User: The target is a YciI family protein from Pantoea.

Target sequence: MLYAITLTYLHNQDELAHHTAGHKKWLADNIVSGNIIFAGPRVDGTGGYILANYPDDDAVKIALSEDPFILHNLVSVQTDAVIAAIAAEPFASHWAKEAVSLSIK

Starting minibinder: RPPRFASADEMLDYYRETMPGLRRLIDAAIEDGDEDAERYVEQIIAWLTDDDDAGRRALAVIRRRR

Predicted structure:
């Protein structure tokens, strides 16, 4: 199942610097495991965005609980579960196998 | 900031022990000679450290251990 995850900075961006290395490790490990598809800073500077693939809500909750930004209350988290109905290649074959694929190879 | 390391071997071991996903890639690169895995490890470590040389040093350690 796909998850759209929005992180929003709560207060002190100075404390973010103390946890940036751990947050990057958490991101990298979850990307390598095939769960996070991509992540990046939001253009307006208010936080980050993560598109992820986890088997269920419990799996994504466990993974998020290990992010130092979340563990240390530096961000708020909004998580939206998304059914992949339609996708372009190569996204469909890698991340949304149940979706209708609408791209020319 | 990432920890400071006395050697590239210590650096690679640190990331292998503390990152289960990266451990699987490192082990595939060493044990199976997986060239895609070793390229990913180089890129990830360079990104984690903000240091392309750290990534290259990790790659050199992998190749020595293979």
């Amino acid at each position: 199942m796909l998850y759209a995850i929005t992180l929003t900075y709560l207060h002190n961006q100075d404390e973010l610097a103390h946890h940036t290395a751990g947050h990057k490790k958490w991101l990298a490990d979850n990307i390598v495991s095939g769960n996070i598809i991509f992540a990046g800073p939001r253009v307006d500077g208010t936080g980050g965005y993560i598109l992820a693939n986890y088997p269920d809500d419990d799996a994504v909750k466990i993974a998020l609980s290990e992010d130092p930004f979340i563990l240390h209350n530096l961000v708020s988290v909004q998580t939206d579960a998304v059914i992949a109905a339609i996708a372009a290649e190569p996204f469909a074959s890698h991340w949304a196998k149940e979706a209708v694929s609408l791209s020319i190879k | 900031r990432p920890p400071r390391f006395a050697s590239a071997d210590e650096m690679l071991d640190y990331y292998r022990e503390t990152m289960p996903g990266l451990r699987r890639l490192i082990d595939a690169a060493i044990e199976d000679g997986d060239e895609d895995a070793e390229r990913y490890v180089e890129q990830i470590i360079a990104w984690l450290t903000d240091d392309d040389d750290a990534g290259r040093r990790a790659l050199a350690v992998i190749r020595r251990r293979r």

All structures and outcomes here are computed predictions, with no binding measurements behind them.

The first candidate changes binder Pro20 to Met and Asp50 to Arg. Pro20 grazes target Asp29, and Asp50 forms a salt bridge with target Lys24. What happens?

Expert: The modelled interaction gets weaker, so the starting design remains the parent sequence. No reliable binding position emerges. Arginine probably turns an attraction to target Lys24 into repulsion, though losing the proline may also matter.

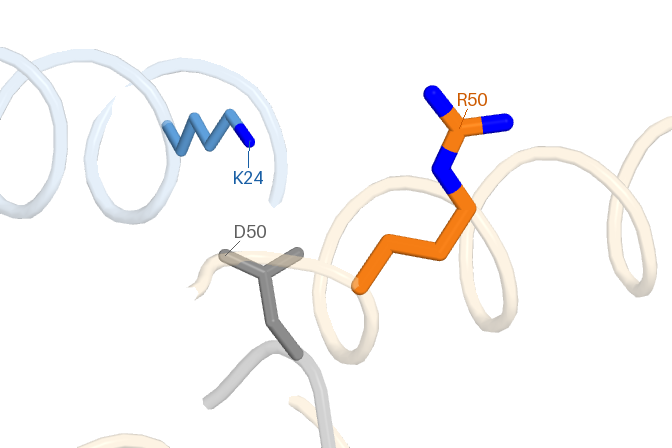
Binder Asp50 to Arg beside target Lys24, with the old side chain gray, the new one orange and the target blue. These views use one predicted model apiece and draw its polar contacts as dashes; a bond that most other predictions lack is treated as absent in the text.

User: What about Gly21 to Tyr in helix 2 with Trp47 to Tyr in helix 3? Gly21's backbone hydrogen-bonds to target Asp29. Trp47 has a backbone hydrogen bond to target Lys24 and lies against Lys24 and Leu27.

Expert: This is a predicted gain, and both replacements enter the parent sequence. The backbone bonds persist. Tyr21 adds packing against target Asp29, Val32 and Ser33, while Tyr47 keeps target Lys24 and trades Leu27 for Ala28. Covering surface that glycine cannot reach plausibly helps, but either replacement could be responsible.

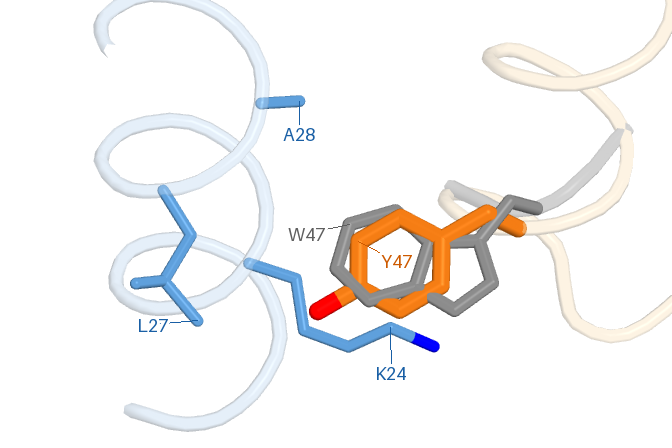
Binder Trp47 to Tyr with target Lys24, Leu27 and Ala28.

User: Next come Tyr14 to Leu and Met19 to Gln. Tyr14, in helix 1, hydrogen-bonds to target Lys25, and Met19, in the following loop, rests on target Lys25, Ala28 and Asp29.

Expert: The pair is predicted to weaken binding greatly and is dropped. The binder's placement becomes uncertain. Leucine lacks tyrosine's hydroxyl and glutamine is more polar than methionine, so both hydrogen bonding and packing around target Lys25 may suffer.

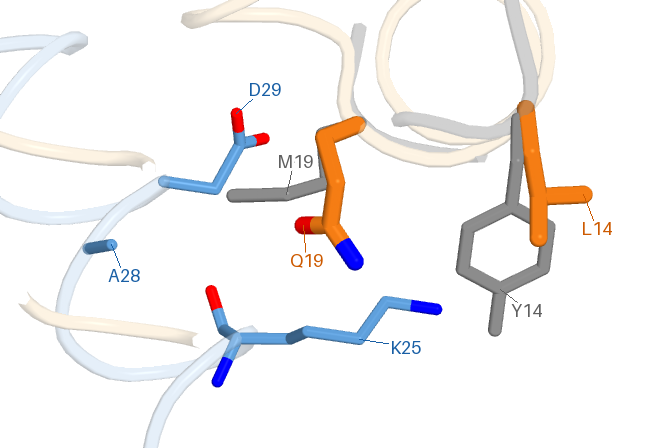
Binder Met19 to Gln and Tyr14 to Leu, overlaid on the parent's pose, with target Lys25, Ala28 and Asp29.

User: How does Leu22 to Tyr fare? This helix 2 residue hydrogen-bonds to target Asp29 through its backbone.

Expert: It brings a large predicted loss, so leucine stays. No dependable complex emerges. Tyrosine could make the same backbone bond, so that contact does not explain the result. Perhaps the larger ring disturbs how helix 2 sits.

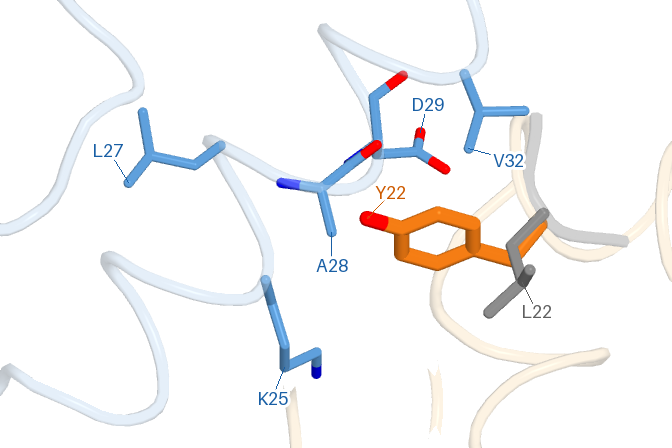
Binder Leu22 to Tyr, overlaid on the parent's pose, with target Lys25, Leu27, Ala28, Asp29 and Val32.

User: And Tyr15 to Glu with Tyr47 to Glu? Tyr15, in helix 1, leans on target Lys25. Tyr47 covers target Lys24 and Ala28, with its backbone bonded to that lysine.

Expert: These are expected to hurt badly, and neither is kept. The binder has no well-defined position. Although glutamate might seem a natural partner for lysine, the tyrosine rings probably supply broad packing surfaces that a small charged group cannot replace.

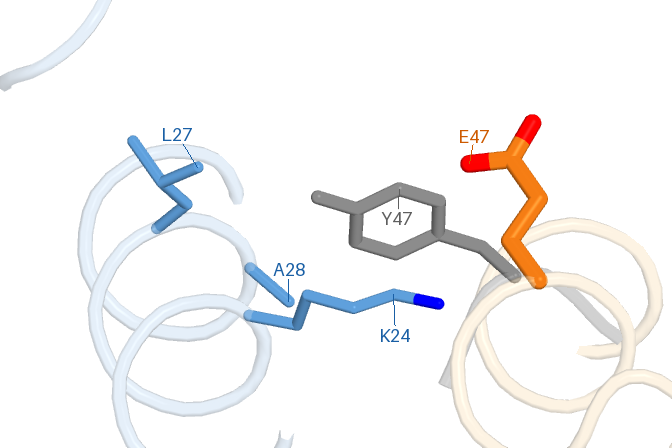
Binder Tyr47 to Glu, overlaid on the parent's pose, with target Lys24, Leu27 and Ala28.

User: What does Tyr21 to Asn do? The tyrosine contacts target Asp29, Val32 and Ser33, and its backbone bonds to Asp29.

Expert: The modelled interaction gets much stronger, and this candidate becomes the parent sequence. Asn21 retains those contacts and adds hydrogen bonds to both the side chain and the backbone of target Asp29. Its short amide can donate and accept hydrogen bonds, which apparently suits this spot better than a ring.

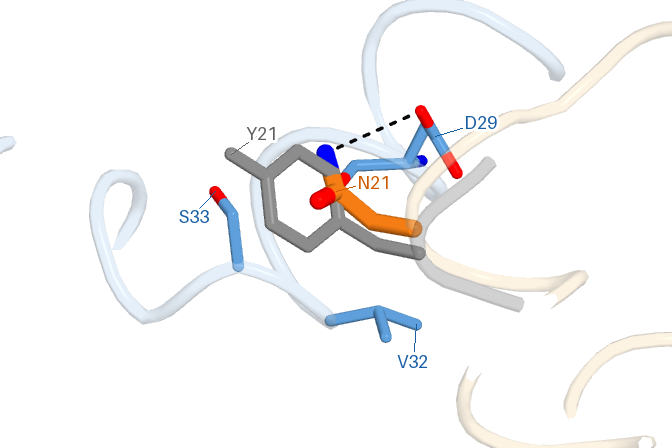
Binder Tyr21 to Asn with target Asp29, Val32 and Ser33.

User: Consider Arg1 to Val with Tyr15 to Gln. Arg1, at the binder's tip, only brushes target Ala17 and Ala21, while Tyr15 sits against target Lys25.

Expert: The combination is predicted to be very harmful and is discarded. The binder cannot be placed reliably. Removing the ring from beside target Lys25 seems the likelier cause, though an effect of Arg1 cannot be excluded.

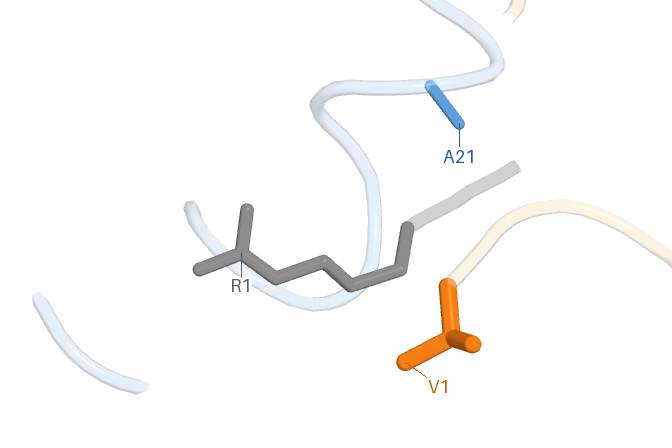
Binder Arg1 to Val near target Ala21.

User: Another candidate has Ala37 to Asp and Tyr40 to Leu, both in helix 3. Ala37 has no consistent target contact, and Tyr40 just skims target Ile31 and Val32.

Expert: Together they are predicted to be helpful, and both join the parent sequence. Neither new residue touches the target consistently, so the contacts leave this unexplained. An indirect effect on helix 3 is possible.

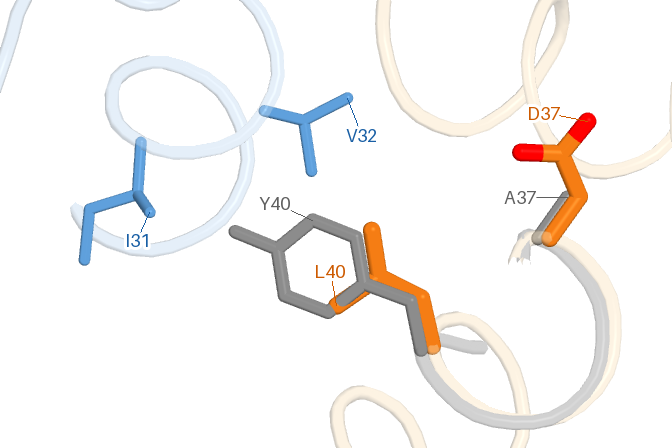
Binder Tyr40 to Leu and Ala37 to Asp with target Ile31 and Val32.

User: What about Leu22 to Lys with Leu48 to Trp? Leu22 has its backbone bond to target Asp29, and Leu48, in helix 3, nestles against target Lys24 and Lys25.

Expert: Predicted binding weakens sharply, so both leucines remain. No convincing bound arrangement appears. Tryptophan may be too bulky beside the target's lysines, and a charge at binder position 22 may unsettle helix 2.

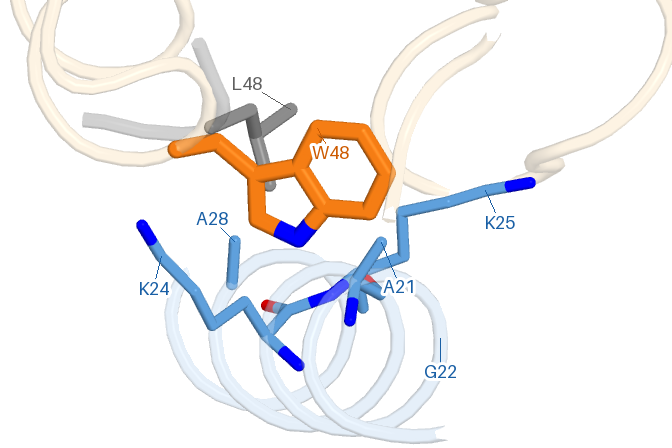
Binder Leu48 to Trp, overlaid on the parent's pose, with target Ala21, Gly22, Lys24, Lys25 and Ala28.

User: And Asp50 to Ile alone, at the loop residue that pairs with target Lys24?

Expert: That is expected to hurt, and aspartate stays. Isoleucine scarcely reaches target Lys24, and binder Tyr47 loses its contact with target Ala28. The salt bridge probably steadies this end of the binder, which also fits the earlier loss with arginine here.

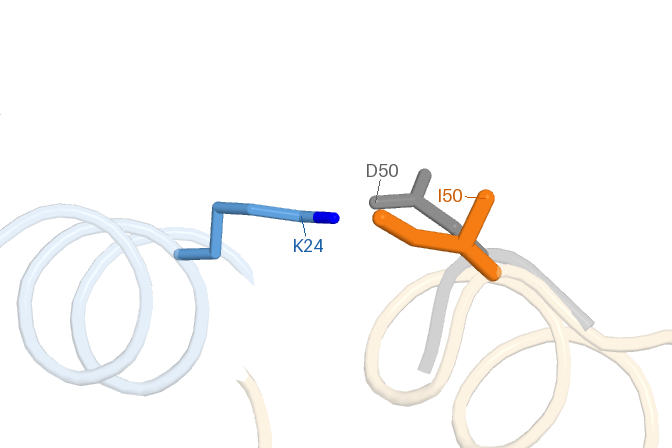
Binder Asp50 to Ile beside target Lys24.

User: Next are Tyr14 to Phe and Leu48 to Met. Tyr14 both hydrogen-bonds to and rests on target Lys25, and Leu48 contacts target Lys24 and Lys25.

Expert: The predicted loss is large, leaving the parent sequence unchanged. Met48 still meets both lysines, but Phe14 has no lasting target contact. Binder Tyr47 also loses target Ala28, and binder Asp50 loses its salt bridge. The missing hydroxyl may be an important anchor, although methionine could itself disturb its neighbours.

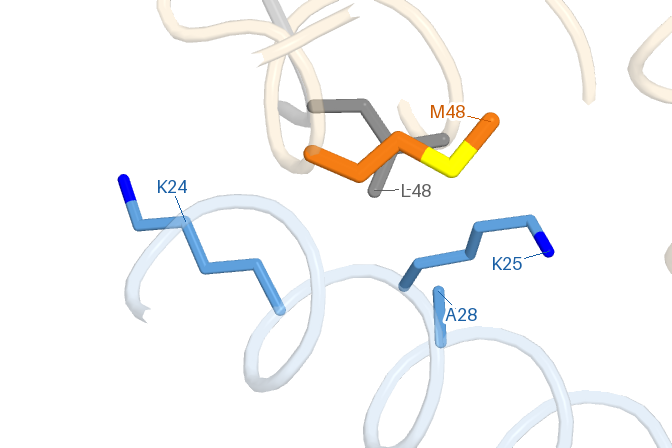
Binder Leu48 to Met with target Lys24, Lys25 and Ala28.

User: How about Met19 to His? The methionine lies across target Lys25, Ala28 and Asp29.

Expert: The modelled interaction gets much weaker, so methionine is retained. Where the binder sits is no longer clear. A flexible, nonpolar chain seems to fit this stretch of target helix better than a polar one, consistent with the earlier candidate containing glutamine here.

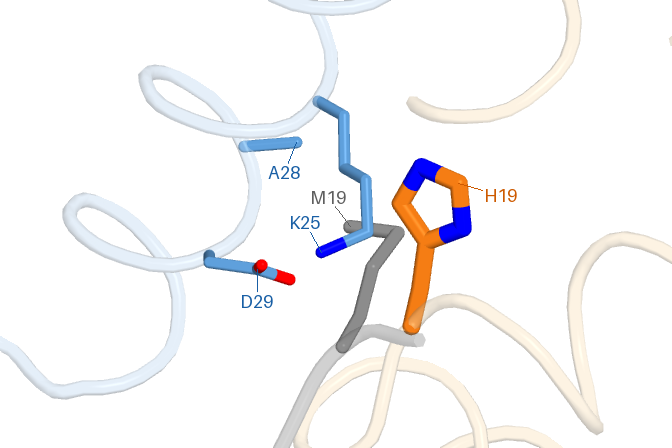
Binder Met19 to His with target Lys25, Ala28 and Asp29.

User: What follows from Ile44 to Tyr and Leu48 to Tyr? Ile44, in helix 3, lightly touches target Ala28 and Val32, while Leu48 meets target Lys24 and Lys25.

Expert: They are predicted to be very harmful and are not carried forward. Tyr44 presses on target Ala28 and Val32 and hydrogen-bonds to Asp29, and Tyr48 contacts target Ala21 and Lys25. However, the binder shifts, and its Tyr14, Tyr15 and Thr18 lose their hydrogen bonds or packing with target Lys25. The larger rings appear to gain contacts at the expense of more valuable ones on helix 1.

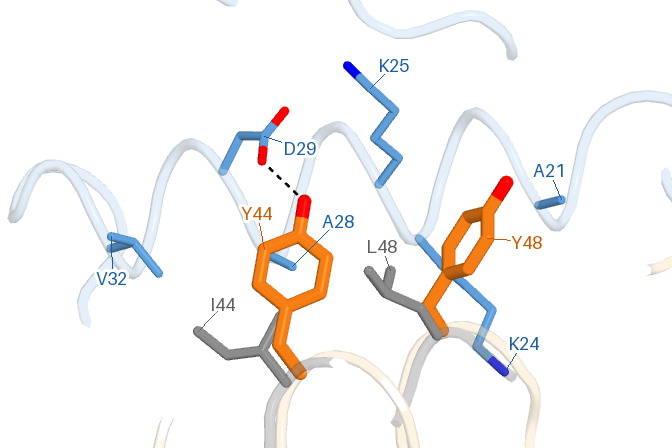
Binder Leu48 to Tyr and Ile44 to Tyr with target Ala21, Lys24, Lys25, Ala28, Asp29 and Val32.

User: What does Tyr15 to Met do, given that the ring rests on target Lys25?

Expert: A large predicted loss results, and tyrosine stays. Met15 makes no persistent target contact. This single replacement suggests that the ring's packing matters, as the candidates with glutamate and glutamine here also imply.

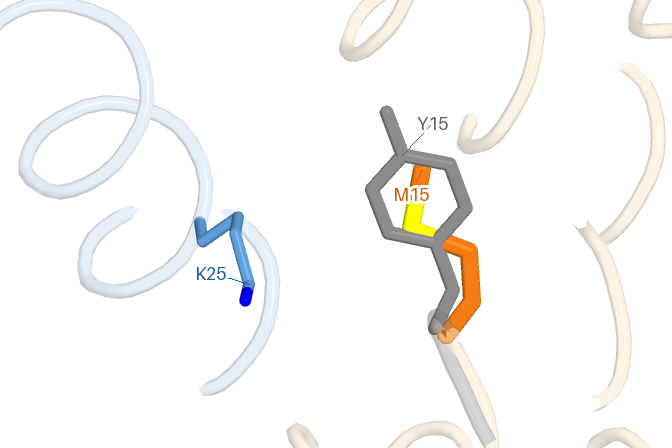
Binder Tyr15 to Met beside target Lys25.

User: And Thr18 to Gln with Tyr47 to Val? Thr18, in helix 1, hydrogen-bonds to target Lys25. Tyr47 lies on target Lys24 and Ala28, with a backbone bond to the lysine.

Expert: This candidate is expected to hurt greatly and is set aside. Its docking is unresolved. Glutamine may be too long to reproduce threonine's bond, and valine too small to fill the ring's space, but their effects cannot be separated.

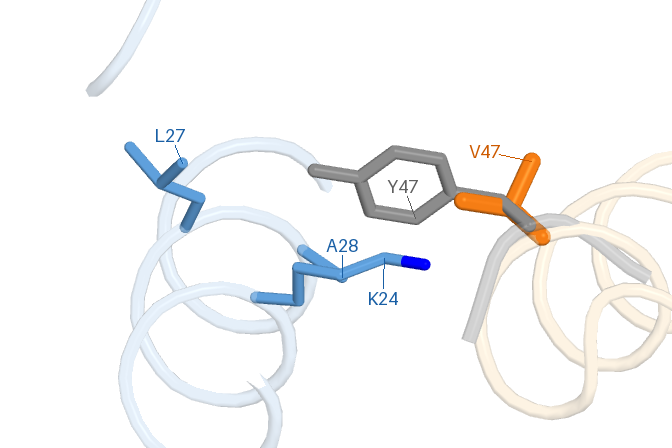
Binder Tyr47 to Val with target Lys24, Leu27 and Ala28.

User: What about Tyr14 to Arg with Leu25 to Glu? Tyr14 bonds to and leans on target Lys25, and binder Leu25, in helix 2, contacts target Val32.

Expert: Modelled binding becomes far weaker, and neither replacement is kept. No trustworthy placement emerges. Arginine brings positive charge toward a lysine, and glutamate puts charge against a nonpolar valine. Either could account for the loss.

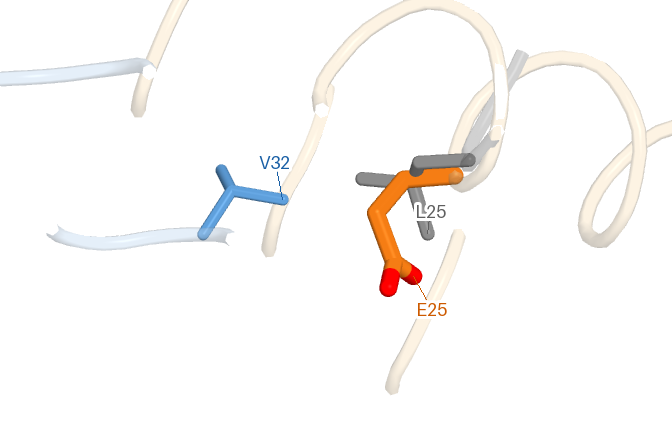
Binder Leu25 to Glu beside target Val32.

User: Which design comes out best overall?

Expert: It is the one carrying Gly21 to Asn, Ala37 to Asp, Tyr40 to Leu and Trp47 to Tyr. It shows a large predicted gain over the start, and its interface is modelled with confidence.

Final sequence: RPPRFASADEMLDYYRETMPNLRRLIDAAIEDGDEDDERLVEQIIAYLTDDDDAGRRALAVIRRRR

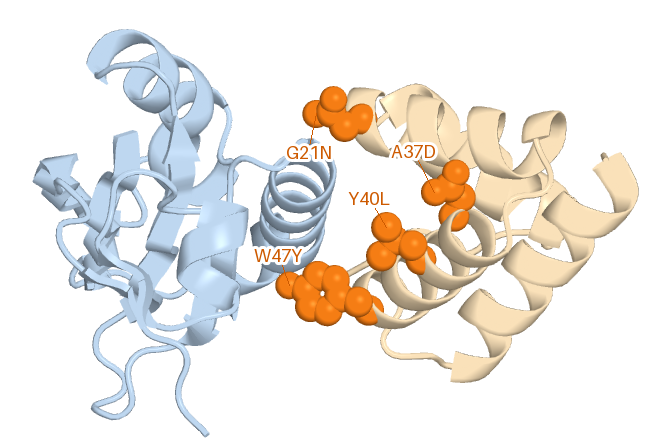
The whole final complex, with the target pale blue, the binder pale orange and side chains that differ from the start as orange spheres.

User: What does this target want from a binder?

Expert: The predictions favor a close fit along the target's helical surface from Lys24 to Ser33. The clearest gain comes from a short amide, binder Asn21, hydrogen-bonding to target Asp29, which the backbone of binder Leu22 also engages. Around target Lys25, they favor hydroxyls at binder Tyr14 and Thr18 and a ring at Tyr15. Target Lys24 is best served by the binder's aromatic Tyr47 and acidic Asp50. Medium-sized nonpolar side chains complete the fit, with binder Met19 over target Ala28, binder Leu25 on target Val32 and binder Leu48 against both lysines.

The predictions disfavor polar residues at binder position 19, bulky rings at 22, and losing the ring at 15 or the acid at 50. On evidence from paired replacements only, they also argue against large aromatics at binder positions 44 and 48, removing the hydroxyl at 14, and trading packing residues for charges, even acids beside the target's lysines.